# Mutations in a minibinder designed against methylglyoxal synthase

The starting design is a helical minibinder of 91 residues, modelled with its second and third helices against a largely helical surface of methylglyoxal synthase from Natranaerobius thermophilus.

Target sequence: MRIALIAHDNKKDELLHFIKRYEHVLATHTLCATNSTGRLIAENTNLMVHRYQSGPLGGDQQIGSEIATGNVDFVFFLRDPLTAQPHEPDITALLRICDVHNIPVATNFATAEILVESVL

Starting binder sequence: SHHRKRFSERYKSVEDLLEYAPAPFRYAAYILMAYVKKISDPEEIGRPMAIIMRAIMSPEELEEVPDFLEFLYEQGYISEEVAEAIEEALQ

The predicted pose of the binder on its target:
Amino acid sequence: MRIALIAHDNKKDELLHFIKRYEHVLATHTLCATNSTGRLIAENTNLMVHRYQSGPLGGDQQIGSEIATGNVDFVFFLRDPLTAQPHEPDITALLRICDVHNIPVATNFATAEILVESVL
Amino acid sequence: SHHRKRFSERYKSVEDLLEYAPAPFRYAAYILMAYVKKISDPEEIGRPMAIIMRAIMSPEELEEVPDFLEFLYEQGYISEEVAEAIEEALQ
């Protein structure tokens, strides 16, 4: 399956912990990510990940186009719920595109763990 | 100056639009360019593109879609037939 991973800066350490815990499962799938998220994964694991642009430079939109063309099966979009998001319209648009295409999306680690353990 | 500037007055190129436009138009441009690469039938592009645009654009932004599509057509990214199919699907 193809899995898209996006994490805001203050969630990157938690994402890395999650990725390392499930590295053996994730290694059997195709991974793509925004640039800084993909770099984090590539530098700290043996996972292969396709890296798009950073979120502000169009990485989210590139992932949106992969969803729209049927090339993404799951989205992990891990964000800080406690601070105002400077890219809130980008977040809303991506989530709505996921809804249009009926793509499972985890916006927190509890949901991400359920998806990995039940369907991956 | 006009009450509402055209896309050709706001952006120098599609690359400029992809960097600076509001998120709904950036997503629409990326998705539409991916569709035209993979799908040859304009009608098969128009329907899913209209669904996406309605899902992510405000009513005010939807009013700008004809101008947005003209900009993409004039920049060589979509055909006139694709632009017409999207506008028809939005009616």
């Amino acid at each position: 399956m193809r899995i898209a991973l996006i994490a805001h800066d203050n969630k990157k350490d938690e994402l890395l912990h999650f990725i390392k815990r499930y590295e053996h499962v994730l290694a059997t799938h195709t991974l793509c990510a925004t640039n800084s998220t993909g770099r984090l994964i590539a530098e700290n694991t043996n996972l292969m990940v396709h890296r798009y642009q950073s979120g502000p430079l169009g990485g989210d939109q590139q992932i949106g186009s992969e969803i729209a063309t049927g090339n993404v099966d799951f989205v992990f979009f891990l964000r800080d719920p406690l601070t105002a998001q400077p890219h809130e319209p980008d977040i809303t648009a991506l989530l709505r595109i996921c809804d249009v295409h009926n793509i499972p999306v985890a916006t927190n680690f509890a949901t991400a763990e359920i998806l990995v353990e039940s369907v991956l | 100056s006009h009450h509402r500037k055209r896309f050709s007055e706001r952006y120098k190129s599609v690359e400029d639009l992809l960097e600076y436009a509001p998120a709904p138009f950036r997503y629409a441009a990326y998705i539409l360019m991916a569709y035209v690469k993979k799908i040859s039938d304009p009608e098969e592009i128009g329907r899913p593109m209209a669904i996406i645009m309605r899902a992510i654009m405000s009513p005010e932004e939807l009013e700008e879609v004809p101008d947005f599509l003209e900009f993409l057509y004039e920049q060589g990214y979509i055909s006139e037939e694709v632009a017409e199919a999207i506008e028809e699907a939005l009616q």

On binder helix 2, Tyr27 lies among target Asp60, Gln61, Gly64, Asp90, Ala93, Leu94 and Ile97, while the binder's Arg26 forms a salt bridge with target Asp90. Binder Ala23, Tyr30, Ile31, Tyr35 and Lys38 extend this face. From helix 3, binder Ile51, Ala55 and Ile56 meet target Val100, Arg96 and Ala93, respectively.

All structures and effects on binding are computed rather than measured. Each mutant is compared with the parent sequence, the best binder at that point, and all mutations are in the binder.

## 1. Positions 26, 35, 49 and 51

Together, arginine 26 to tryptophan, tyrosine 35 to leucine, methionine 49 to isoleucine and isoleucine 51 to lysine are predicted to impair binding severely. The mutant has no reliable placement on the target. Removing the charge that pairs with target Asp90, or adding one beside the nonpolar target Val100, could contribute, but neither is isolated. The parent sequence stays.

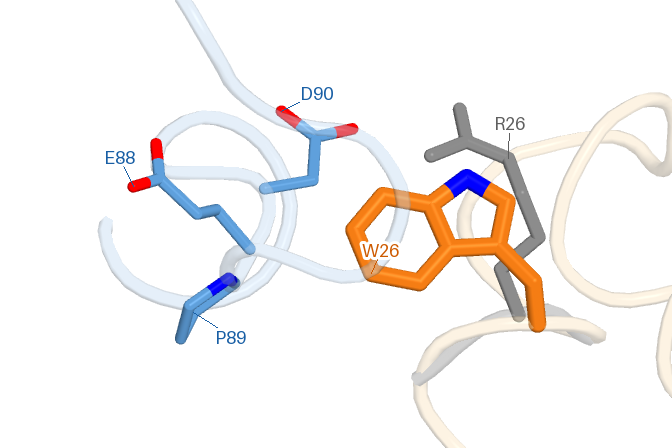
Arginine 26 to tryptophan near target Glu88, Pro89 and Asp90, with the old binder overlaid on the new pose (old side chain gray, new orange, target residues blue). The close-ups each come from a single predicted structure, whose polar contacts are dashed; the text counts only contacts that most of the models share.

## 2. Positions 17, 29, 48 and 70

Leucine 17 to methionine, alanine 29 to tyrosine, proline 48 to arginine and glutamate 70 to aspartate give a predicted gain. None of these positions had a steady target contact, and afterwards only Arg48 grazes target Ala68. Replacing a proline may steady helix 3, although the credit belongs to the set. All four mutations enter the parent sequence.

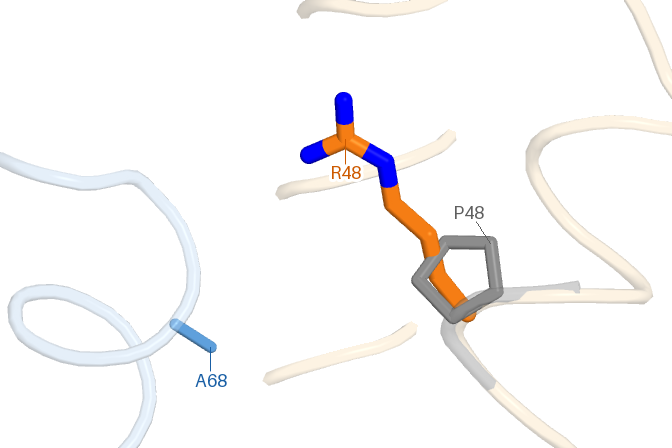
Proline 48 to arginine, beside target Ala68.

## 3. Position 27

Tyrosine 27 to serine causes a large predicted loss and is discarded. The tyrosine packs from target Asp60 across to Ile97 and hydrogen-bonds to the Asp90 backbone. Serine is probably too small to fill this space, and no convincing complex emerges.

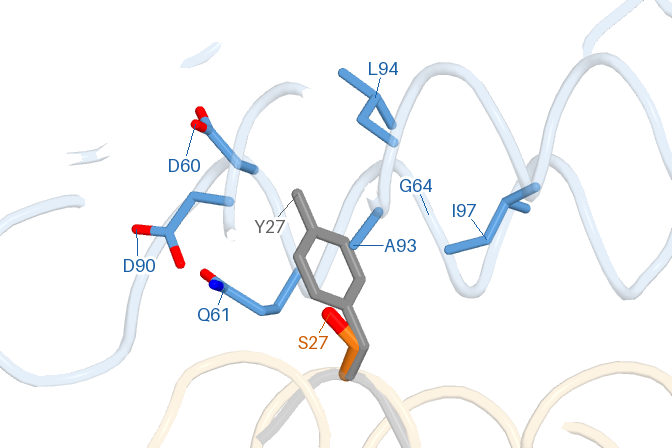
Tyrosine 27 to serine, among target Asp60, Gln61, Gly64, Asp90, Ala93, Leu94 and Ile97.

## 4. Position 27

Tyrosine 27 to methionine is predicted to impair binding greatly, leaving the binder's placement uncertain. Methionine is sizeable and nonpolar, but its flexible chain apparently cannot stand in for a flat ring between the target helices. Tyrosine is retained.

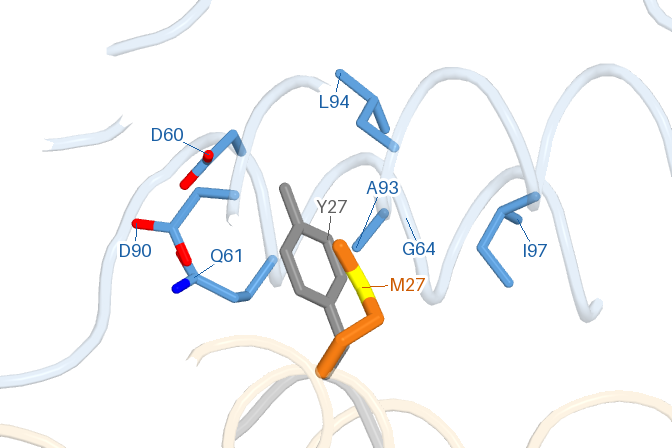
Tyrosine 27 to methionine, with target residues including Gly64, Leu94 and Ile97.

## 5. Position 56

Isoleucine 56 to valine leaves predicted binding about the same. Valine keeps the contact with target Ala93 and adds Ile97, while binder Ile31 picks up target Gly64. Either branched, nonpolar side chain seems adequate here, and the parent sequence is unchanged.

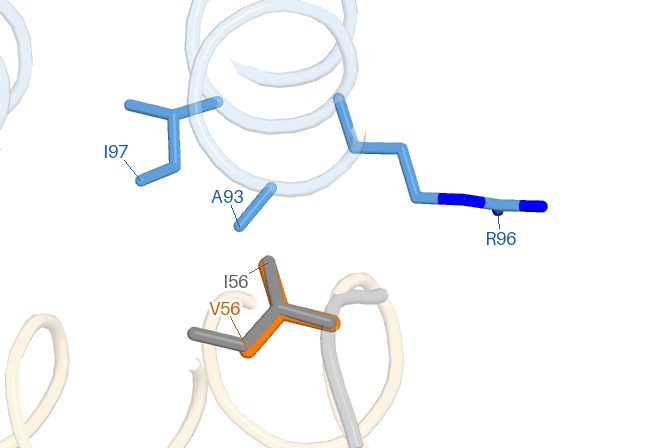
Isoleucine 56 to valine, near target Ala93, Arg96 and Ile97.

## 6. Position 55

Alanine 55 to tyrosine brings a large predicted loss and is not kept. The backbone hydrogen bond to target Arg96 persists, and the ring adds packing against target Val100, so the contacts do not explain the result. The bulky ring may be difficult to accommodate.

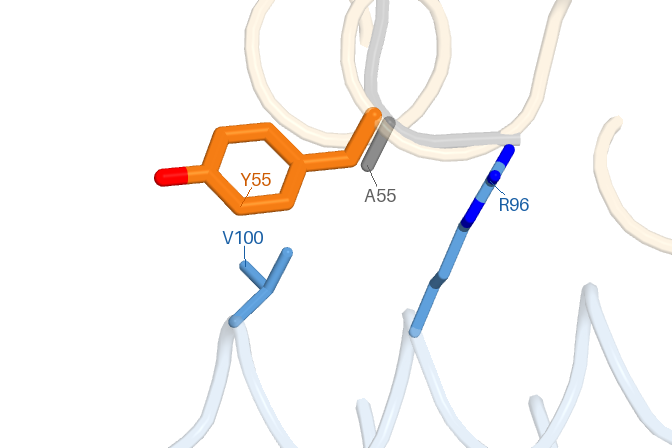
Alanine 55 to tyrosine, beside target Arg96 and Val100.

## 7. Positions 23, 26, 30 and 55

Combining alanine 23 to arginine, arginine 26 to threonine, tyrosine 30 to phenylalanine and alanine 55 to isoleucine is predicted to impair binding sharply. In the parent sequence, these positions meet target Gln61, Gln62, Asp90 and Arg96; the mutant cannot be placed with confidence. Crowding at position 23 and loss of the Arg26 salt bridge are possible contributors. The set is dropped.

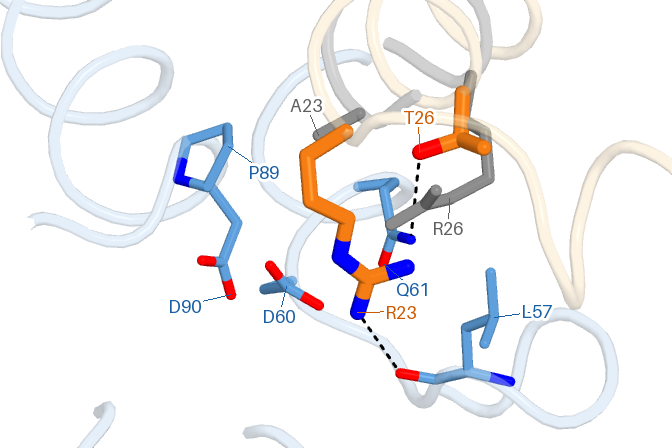
Alanine 23 to arginine and arginine 26 to threonine, with target Leu57, Asp60, Gln61, Pro89 and Asp90.

## 8. Positions 27, 35, 51 and 59

Tyrosine 27 to phenylalanine, tyrosine 35 to leucine, isoleucine 51 to glutamate and proline 59 to glutamate are predicted to be roughly neutral together, and are not adopted. Phe27 preserves the ring's packing without the hydrogen bond to target Asp90, suggesting that the ring matters more than the hydroxyl. Leu35 loses the hydrogen bond to target Ala68 and only brushes Ala68 and Thr69. Glu51 rests against target Val100, position 59 remains out of steady contact, and binder Arg26 no longer packs against target Gln61.

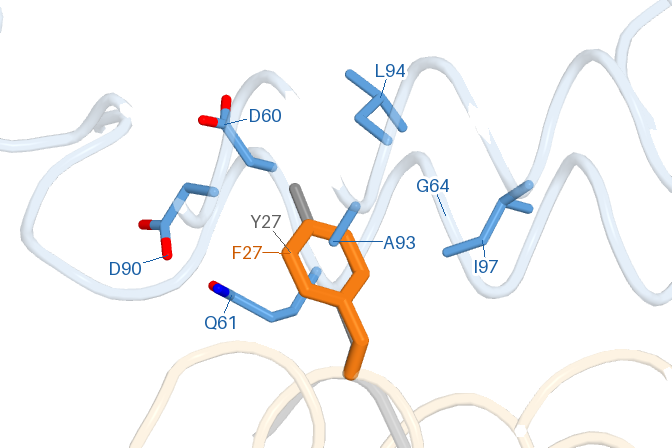
Tyrosine 27 to phenylalanine, with target residues including Gln61, Asp90 and Leu94.

## 9. Position 57

Methionine 57 to serine is predicted to improve binding and joins the parent sequence. Neither residue makes a steady target contact, so the interface offers no direct explanation. A small polar side chain may better suit this loop following helix 3.

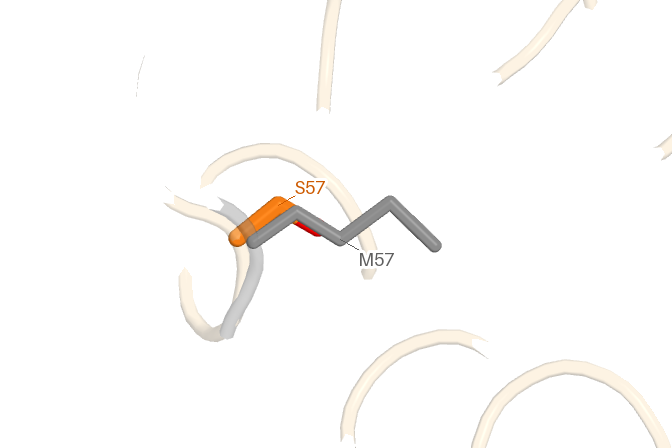
Methionine 57 to serine, with no target residue close enough to draw.

## 10. Position 27

With tyrosine 27 to asparagine, the predicted loss is large and no dependable bound arrangement remains. A short polar amide presumably cannot reproduce the ring's packing against target Ala93, Leu94 and Ile97, despite its capacity for hydrogen bonds. Tyrosine stays.

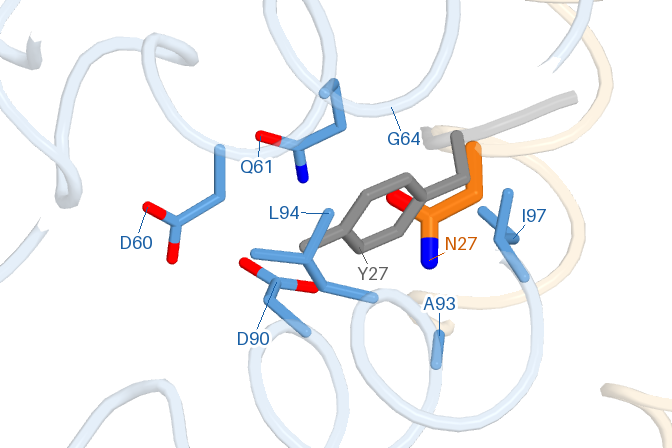
Tyrosine 27 to asparagine, with target residues including Ala93, Leu94 and Ile97.

## 11. Position 26

Arginine 26 to histidine probably impairs predicted binding and is set aside. Histidine still lies against target Gln61, and binder Ile31 gains target Gly64, but the salt bridge to target Asp90 disappears. Shorter and mostly uncharged, histidine is likely a poorer partner for that carboxylate.

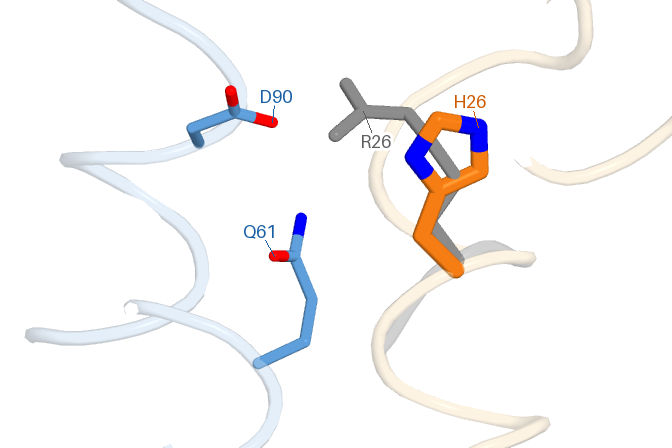
Arginine 26 to histidine, beside target Gln61 and Asp90.

## 12. Positions 23, 26, 27 and 35

Alanine 23 to tryptophan, arginine 26 to glutamine, tyrosine 27 to lysine and tyrosine 35 to phenylalanine produce a large predicted loss, with no trustworthy complex. The mutations remove the central ring, the charge paired with target Asp90 and the hydroxyl near target Ala68, while adding bulk beside target Pro89. Their effects cannot be separated, and none is carried forward.

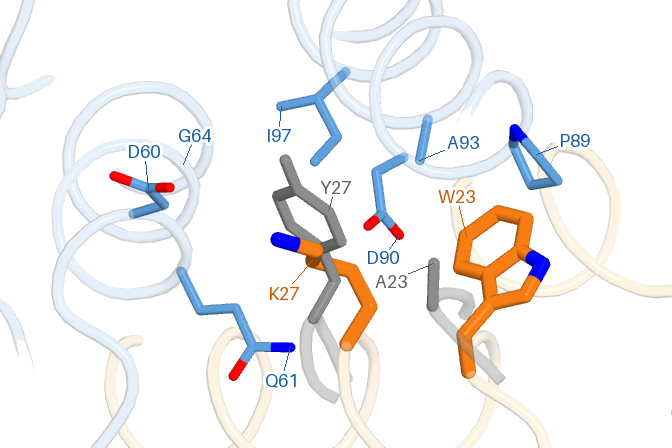
Tyrosine 27 to lysine and alanine 23 to tryptophan, with target residues including Gln61, Pro89 and Asp90.

## 13. Position 55

Alanine 55 to glutamate makes little difference to predicted binding, so alanine remains. Glutamate keeps the backbone hydrogen bond to target Arg96, adds a salt bridge to it, and packs against both Arg96 and Val100. The cost of taking charged groups out of water may offset these additions. Unlike tyrosine, this flexible side chain appears to be accommodated.

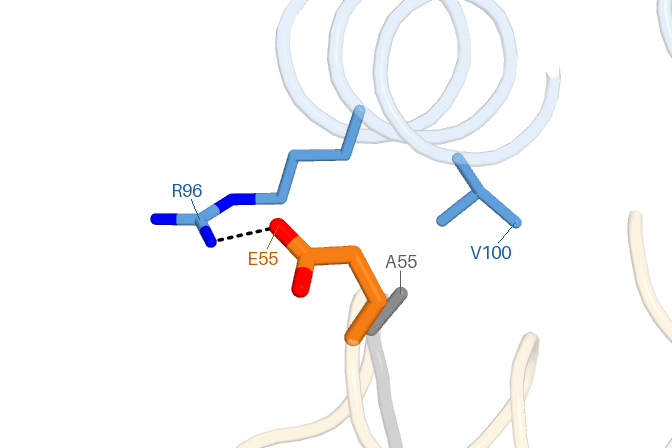
Alanine 55 to glutamate, beside target Arg96 and Val100.

## 14. Positions 3, 27, 61 and 75

Histidine 3 to arginine, tyrosine 27 to phenylalanine, glutamate 61 to glutamine and glutamine 75 to glutamate leave predicted binding essentially unchanged. Phe27 again keeps the packing while losing the hydrogen bond, consistent with a dispensable hydroxyl. The other mutated positions have no steady target contact, and binder Ile52 gains target Ile97. The parent sequence stands.

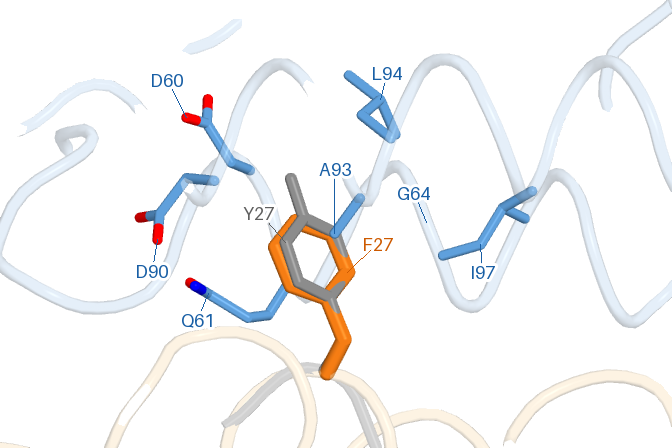
Tyrosine 27 to phenylalanine, with target residues including Asp60, Asp90 and Ile97.

## 15. Position 8

Serine 8 to lysine yields a predicted gain, and this mutant becomes the parent sequence. The position lies in a loop with no lasting target contact before or after, so the contacts leave the gain unexplained.

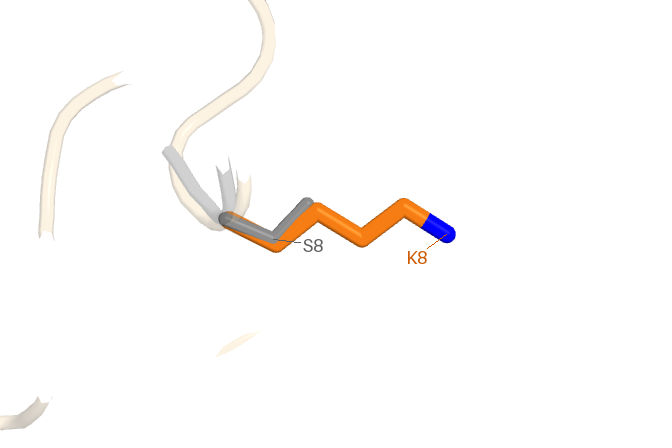
Serine 8 to lysine, with no target residue near enough to show.

## 16. Position 34

Alanine 34 to histidine is predicted to impair binding severely and is rejected. The alanine, on helix 2, lightly touches target Ser65 and Thr69, whereas the mutant has no reliable placement. There may be room for a methyl group here but not for a ring.

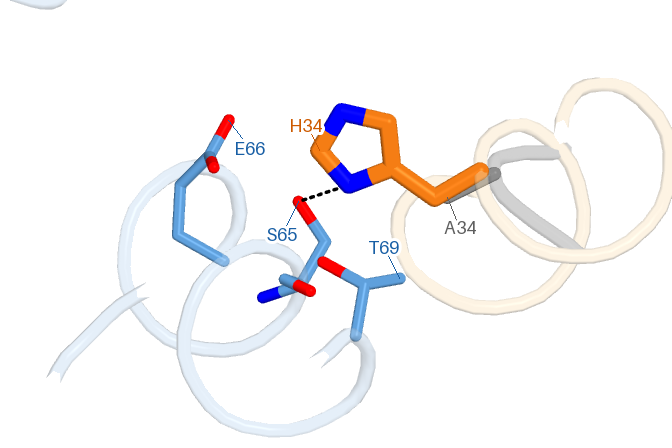
Alanine 34 to histidine, near target Ser65, Glu66 and Thr69.

## 17. Positions 3, 27, 46 and 47

Histidine 3 to arginine, tyrosine 27 to phenylalanine, glycine 46 to alanine and arginine 47 to glutamate give a predicted loss and are not retained. Phe27 keeps the ring's packing but not the hydrogen bond, and binder Lys38 loses contact with target Thr69. The first two mutations were tolerated in mutant 14, which casts suspicion on the helix 3 pair, although neither of those positions steadily touches the target.

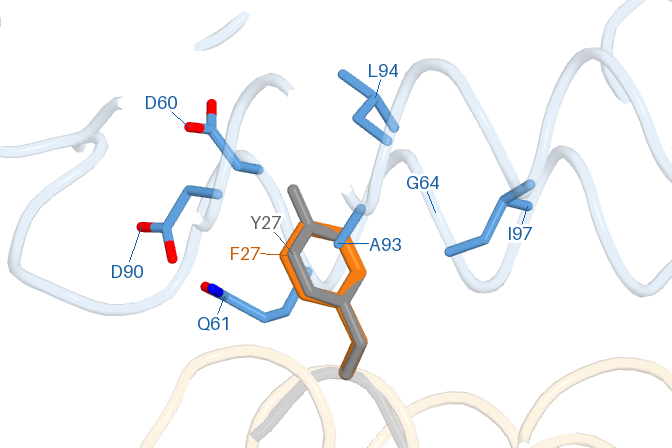
Tyrosine 27 to phenylalanine, with target residues including Gly64, Asp90 and Ala93.

## The resulting design and what the target favors

The best design is mutant 15, which carries serine 8 to lysine, leucine 17 to methionine, alanine 29 to tyrosine, proline 48 to arginine, methionine 57 to serine and glutamate 70 to aspartate. Its predicted gain over the start is large, and its interface is modelled with moderate confidence.

Final binder sequence: SHHRKRFKERYKSVEDMLEYAPAPFRYAYYILMAYVKKISDPEEIGRRMAIIMRAISSPEELEEVPDFLDFLYEQGYISEEVAEAIEEALQ

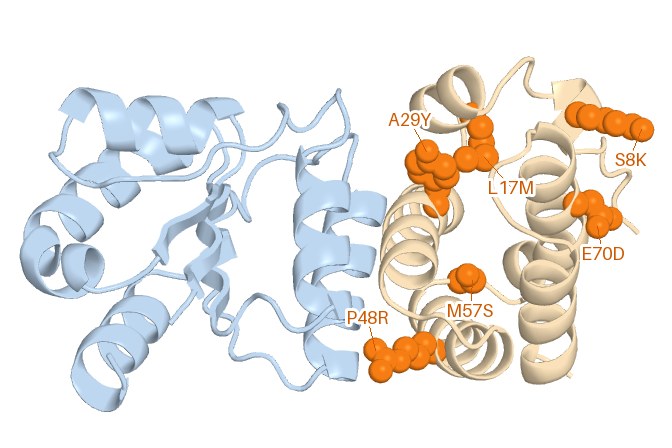
The final complex, with the target pale blue, the binder pale orange and side chains that differ from the start as orange spheres.

The predictions favor an aromatic ring at binder position 27, between the target helices bearing Gln61 and Leu94. Tyrosine serves, and phenylalanine appears tolerable in some combinations, whereas serine, methionine and asparagine should be avoided. Arginine is probably preferred at position 26, opposite target Asp90. Binder Ala23, Tyr30, Ile31, Tyr35 and Lys38 complete the helix 2 face, although none is tested alone, and position 34 seems to need a small side chain.

On helix 3, the favored design presents nonpolar Ile51, Ile52 and Ile56 to target Val100, His101, Ala93 and Ile97. Position 56 also accepts valine, and position 55 accepts alanine or glutamate but not tyrosine. Extra contacts alone do not ensure a predicted gain: the gains here come from positions with little or no target contact, while the central interface is preserved.